The target is thymidine kinase from Mesoplasma florum.

Target sequence: MIPNRDTIEQKQLGWVELITGCMFAGKTEEFIKRLRRHAFAKRNVIAFKPVIDTRYAVNEVASHAGTLLPSIPVNSTAELKEKLEAKILEKKVDVVGIDEIQFFDEAIVDYIEELADRGIIVIVTGLDKDFRSQPFKNVDRILPLAEMVDKLTAICQKCGNFANRTQRIIDGKPADWNSPLILVDGNDSYEARCRNCYQIEKG

Starting binder: QIKVDGKDQIIKKADLSKKGNNFIIDIDDNKIEIILDEKNKEDREAYEILKKFLNGLDPDREYTLEEILFRIRYVISKEKHEKRIRELLNQ

Folding the sequences together gives this model.
Amino acid sequence: MIPNRDTIEQKQLGWVELITGCMFAGKTEEFIKRLRRHAFAKRNVIAFKPVIDTRYAVNEVASHAGTLLPSIPVNSTAELKEKLEAKILEKKVDVVGIDEIQFFDEAIVDYIEELADRGIIVIVTGLDKDFRSQPFKNVDRILPLAEMVDKLTAICQKCGNFANRTQRIIDGKPADWNSPLILVDGNDSYEARCRNCYQIEKG
Amino acid sequence: QIKVDGKDQIIKKADLSKKGNNFIIDIDDNKIEIILDEKNKEDREAYEILKKFLNGLDPDREYTLEEILFRIRYVISKEKHEKRIRELLNQ
Repeated sequence: MIPNRDTIEQKQLGWVELITGCMFAGKTEEFIKRLRRHAFAKRNVIAFKPVIDTRYAVNEVASHAGTLLPSIPVNSTAELKEKLEAKILEKKVDVVGIDEIQFFDEAIVDYIEELADRGIIVIVTGLDKDFRSQPFKNVDRILPLAEMVDKLTAICQKCGNFANRTQRIIDGKPADWNSPLILVDGNDSYEARCRNCYQIEKG
Repeated sequence: QIKVDGKDQIIKKADLSKKGNNFIIDIDDNKIEIILDEKNKEDREAYEILKKFLNGLDPDREYTLEEILFRIRYVISKEKHEKRIRELLNQ
């Protein structure tokens, strides 16, 4: 009798999916979409996010149909693990979502690999570049480990072309080295820019 | 409004207080002081954003000033973007 694919397909391993890209590339929307499809398929889904939002309105806007996908705010990998392991003890967890993975401590990378090895589908989002335009921590390590990687692009707010750069804007203009470190109002923000429209004055 | 040298400086502590008509955010034992005017609407909004953000930091983790500033701008930018999207969808 020849072994068939059904025997192989009975393996209990999961996998890791990475949704990456710049700000405003639609990462959180894609994240919510994938988690909802799993929930609709009757899988047990749990989602986490770092405690960095001043409002939970971000998740409300990203939930287009007015339905929120609840995300458990956590401060660290240790807190995430504590809460998730307690849920796993109560019942099977099929899918774990982790939004904004770049804001977690580095232990998160080893933990998502552990979860996948335990048969869990792990879906994460993260920024590809940090504040120095270098590969963002955690995302740089997850990229080669993930079975599925999607790099999303935004729309350049100046020309409408595909954008993958994050431009700091102060009073409608690109920031330079003389710009103050903080202007906490609507005049000190990030926007998406393409390579051609991205501007940094050297200091 | 702040200009600070040493963006890589590790921040271990942030304290929130009020002095007269000013909100004071004392970072790392007075190495960095953010003074926000309570009477200024923008400063009151900034204080509430900063307060929520700083209360969410992991006390066992070290942050650089540059990382804190990036996180603050990140939150502001997402709020601005959400507002724009809501306006477009309510047409």

All structures and effects described here come from a predictive model, and real binding may differ.

The first mutant pairs D58N, in a binder loop, with S77G in helix 2, and predicted binding is essentially unchanged. D58 only grazes the target's N75 and S76, whereas S77 rests against target Y190 and hydrogen-bonds to its backbone. Glycine cannot make that side-chain bond, but the mutant's placement is too uncertain to interpret. The starting design remains the incumbent.

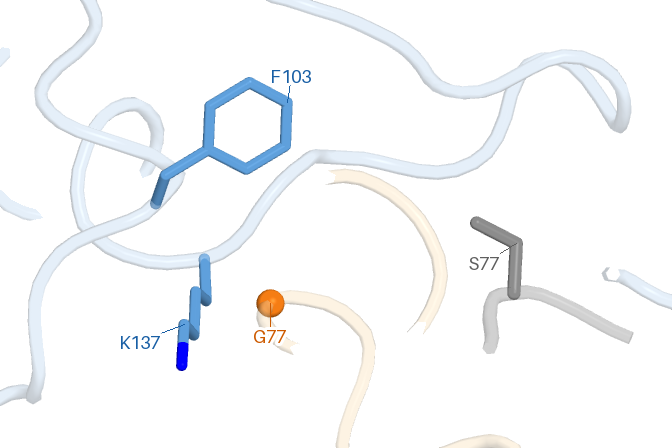
S77G with target F103 and K137, the old binder superposed on the new pose; the old side chain is gray, the new residue orange and the target's residues blue. Each close-up shows one of several predicted models, with close polar atoms joined by dashes; the description keeps to bonds found in a majority of the models.

With the loop substitution L36F, computed binding goes up slightly. Neither leucine nor phenylalanine touches the target consistently, so the contacts do not explain the gain. This mutant becomes the incumbent.

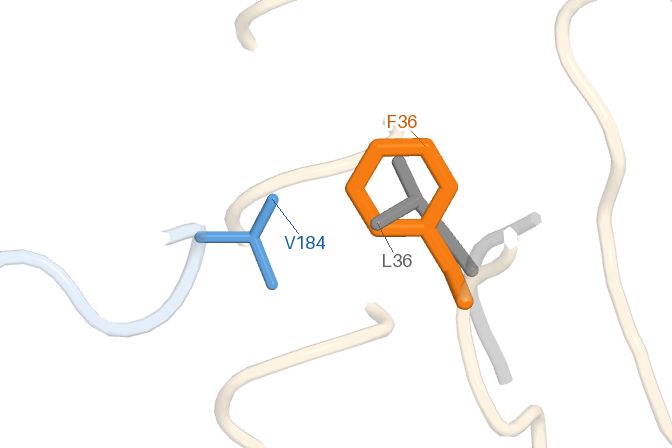
L36F, shown with target V184.

Q1S and V4I, in the binder's N-terminal loop, leave predicted binding about level. S1 hydrogen-bonds to target N178 where glutamine had no regular partner, but I4 only brushes target L181, against which valine packed. The binder also shifts, gaining some contacts and losing others, including the salt bridge from its E66 to target R132. These changes may cancel out, and neither substitution is kept.

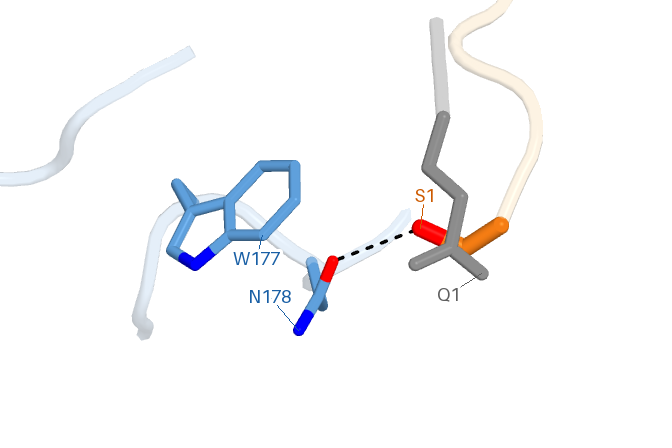
Q1S, shown with target W177 and N178.

Putting E66Y and K78Y into helix 2 gives a poorer predicted binder. In the incumbent, E66 forms a salt bridge with target R132, and K78 forms one with target E100. Bulky, neutral tyrosines can replace neither, which plausibly accounts for the decline, although the mutant has no reliable pose and the two effects cannot be separated. The incumbent stands.

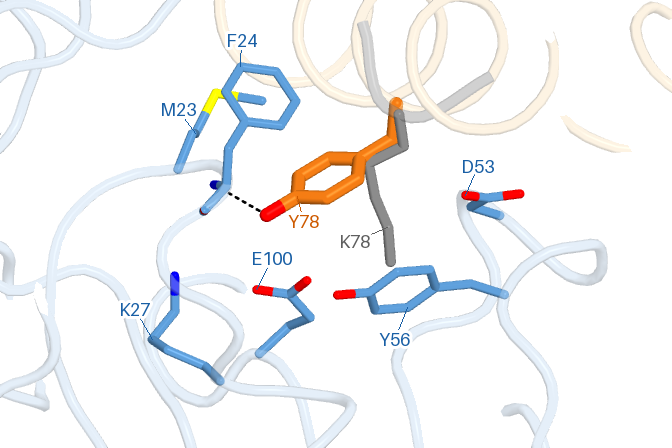
K78Y, shown with target M23, F24, K27, D53, Y56 and E100.

Next come F53H in helix 1 and E79M in helix 2, and computed binding goes up. Histidine lies against target I52 as phenylalanine did, offering a smaller, more polar ring. Methionine gives up the glutamate's salt bridge with target R55 and keeps only a glancing contact. The binder's K3 and I34 lose contacts too, so the interface offers no obvious reason for the improvement. Both substitutions are carried forward.

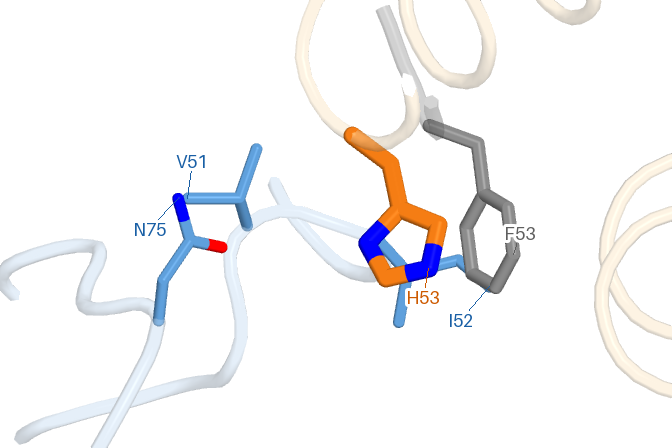
F53H with target V51, I52 and N75, the old binder superposed on the new pose.

When helix 2 receives V75M and M79Y, computed binding goes down. M75 packs against target I52 just as valine did, while Y79 loses the methionine's light touch on target R55. The binder moves, its N-terminal loop meeting target W177 as its I32 and L69 leave target I182. The larger side chains may be hard to accommodate in the old pose, though either could be responsible. Both are discarded.

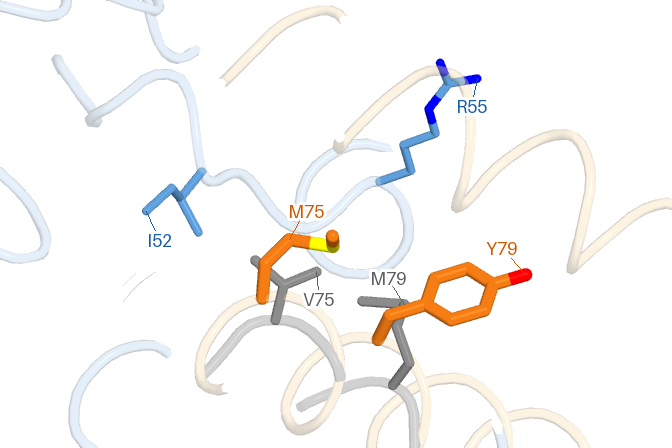
V75M and M79Y, shown with target I52 and R55.

M79E, which restores the original glutamate alone, makes a poorer predicted binder. The glutamate now lies against target Y56, without its earlier salt bridge to target R55. An acid lacking a partner may pay for shedding water, and the reversal suggests that E79M contributed to the earlier gain. Methionine stays.

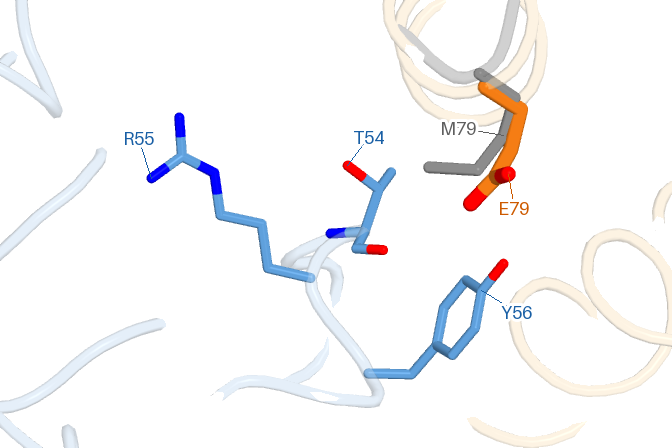
M79E, shown with target T54, R55 and Y56.

The helix 2 pair E66V and E82Q lowers computed binding. Valine preserves the packing against target F131 but cannot pair with target R132, and glutamine loses the salt bridge that E82 made with target R55. The bridge from binder K78 to target E100 also disappears. Lost charge pairing is a likely cause, although it cannot be pinned on one position. Neither substitution is retained.

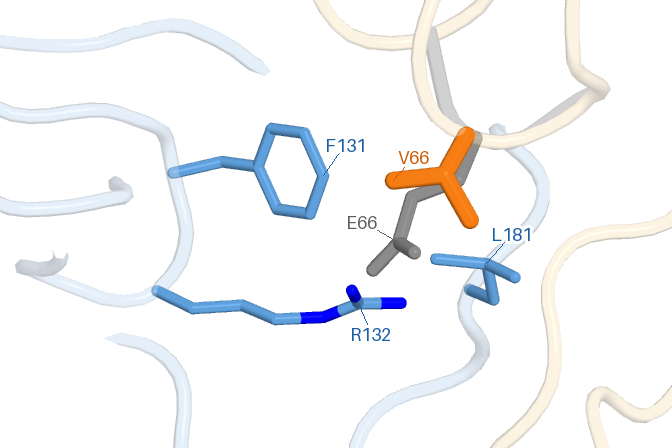
E66V, shown with target F131, R132 and L181.

L16I, in strand 1, yields a better predicted binder. Neither side chain has a persistent contact with the target, although elsewhere binder I2 now settles against target L181. A beta-branched residue generally suits a strand, so isoleucine may act indirectly, through the binder's own fold. It joins the incumbent.

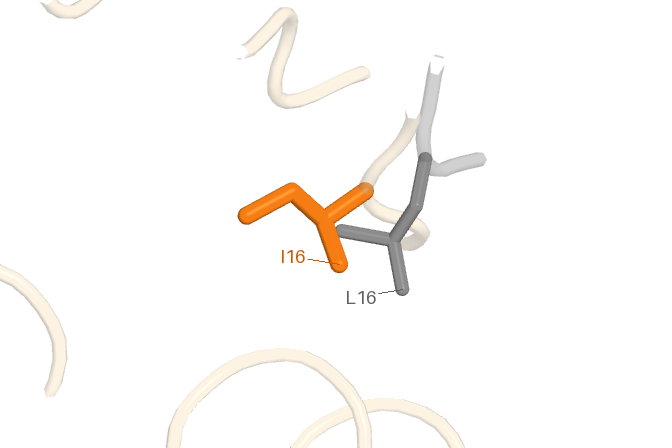
L16I, with no target residue near enough to be drawn.

Shortening the helix 2 acid with E66D makes little difference to predicted binding. Aspartate keeps the salt bridge to target R132 while giving up the glutamate's packing against that arginine and target F131. Set beside the tyrosine and valine mutants, this suggests that charge matters more here than packing, with the caveat that each of those carried a second substitution. The incumbent keeps E66.

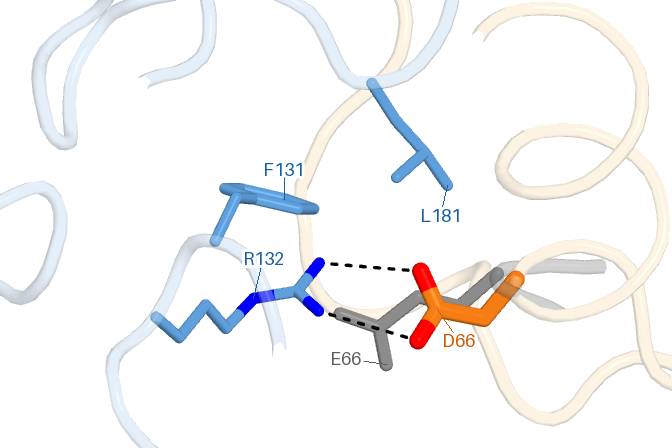
E66D, shown with target F131, R132 and L181.

The mutant carrying K7D in the N-terminal loop and K80H in helix 2 is predicted to bind about as well as the incumbent. Residue 7 leans on target L181 with either charge, whereas H80 loses the lysine's contact with target S189. Elsewhere, a salt bridge forms between binder E67 and target K137 as another breaks between binder D8 and target R132, perhaps an even trade. Both lysines remain.

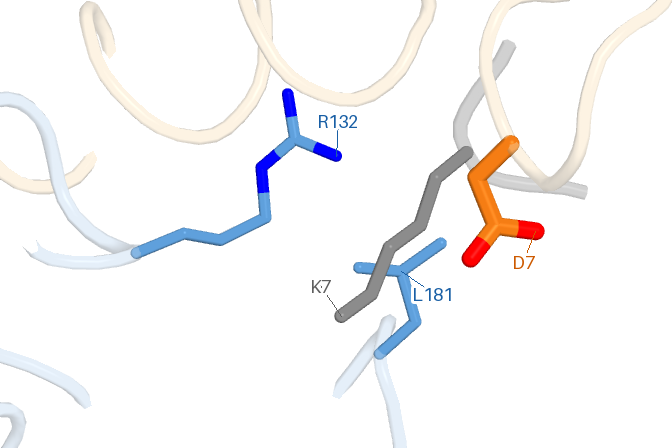
K7D, shown with target R132 and L181.

With F70W in helix 2, computed binding falls. Phenylalanine sits in a hydrophobic pocket made by the target's F103, L127, F131, F136 and Y190. Tryptophan still meets the phenylalanines but loses L127 and Y190, and binder E66 comes away from target F131. The larger ring probably fits this pocket less well, and F70 is retained.

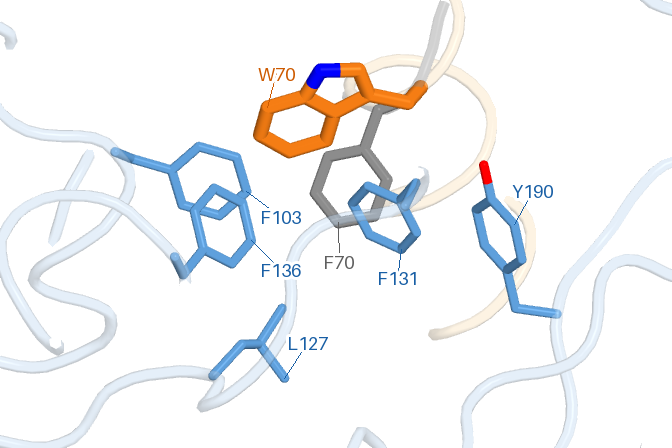
F70W, shown with target F103, L127, F131, F136 and Y190.

M79R, also in helix 2, leaves computed binding roughly where it was. Methionine has no lasting target contact in the current incumbent, while arginine packs against target R55, bringing two positive charges together. Packing and repulsion may offset each other. Since arginine is tolerated, the earlier benefit here seems to owe more to removing glutamate than to anything particular about methionine. The incumbent is unchanged.

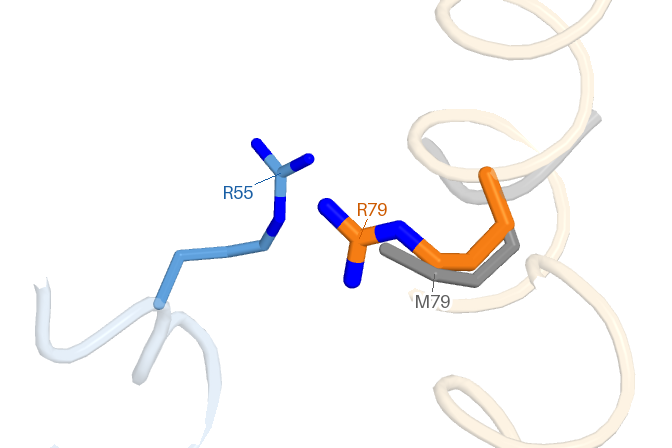
M79R, shown with target R55.

Two prolines, I2P in the N-terminal loop and I35P in strand 3, produce a slightly better predicted binder. P2 loses the isoleucine's packing against target L181, while P35 just reaches target G186 from a position that had no stable contact. Binder L65 also gains a contact with target I182. Proline restricts the backbone and might favor this arrangement, but the small gain cannot be assigned to either substitution. Both are kept.

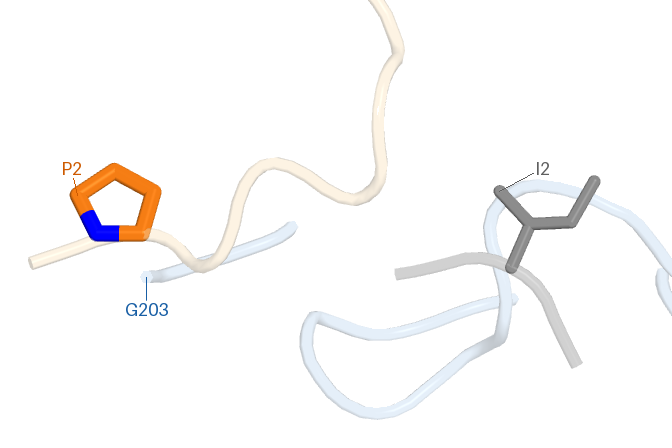
I2P with target G203, the old binder superposed on the new pose.

The best design overall thus carries I2P, L16I, I35P, L36F, F53H and E79M. It is a far better predicted binder than the starting design, and its interface is modelled with moderate confidence.

Final binder: QPKVDGKDQIIKKADISKKGNNFIIDIDDNKIEIPFDEKNKEDREAYEILKKHLNGLDPDREYTLEEILFRIRYVISKMKHEKRIRELLNQ

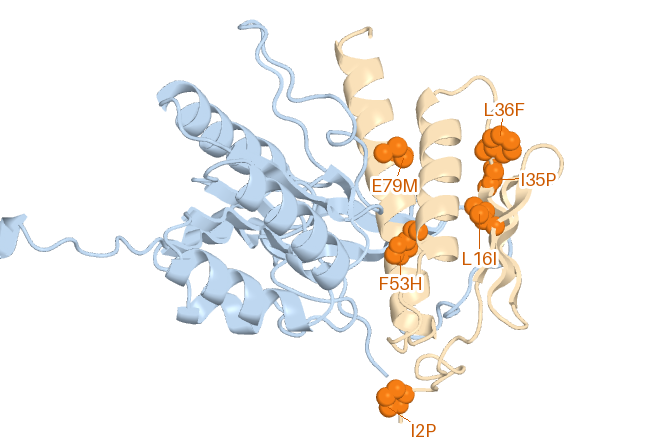
The whole final complex, with the target pale blue, the binder pale orange and the side chains that differ from the start as orange spheres.

What the predictions favor against this target is a binder whose helix 2 presents an aromatic core flanked by polar partners. Binder F70 occupies the pocket lined by target F103, L127, F131, F136 and Y190, where phenylalanine is preferred to tryptophan. Binder Y74 packs against target M23, I52 and F103 and hydrogen-bonds to target E100. Along the same helix, R73 pairs with target D188, S77 bonds to the backbone of target Y190, and H81 rests on target F24. On the flanks, the binder's L65 and L69 cover target L181 and I182, while its I49, H53 and V75 gather around target I52. Most of these positions were never varied alone, so their preferences are read from the modelled contacts.

Around that core, the predictions favor an acid at binder position 66 to meet target R132, with glutamate and aspartate serving about equally, and methionine or arginine at position 79. They argue against glutamate at 79, against enlarging 75 and 79 together, and against removing the charge at 66 along with that at 78 or 82. The retained substitutions mostly lie at the edge of the interface or away from it, so the predictions favor preserving the central contacts while refining the strands, loops and rim positions around them.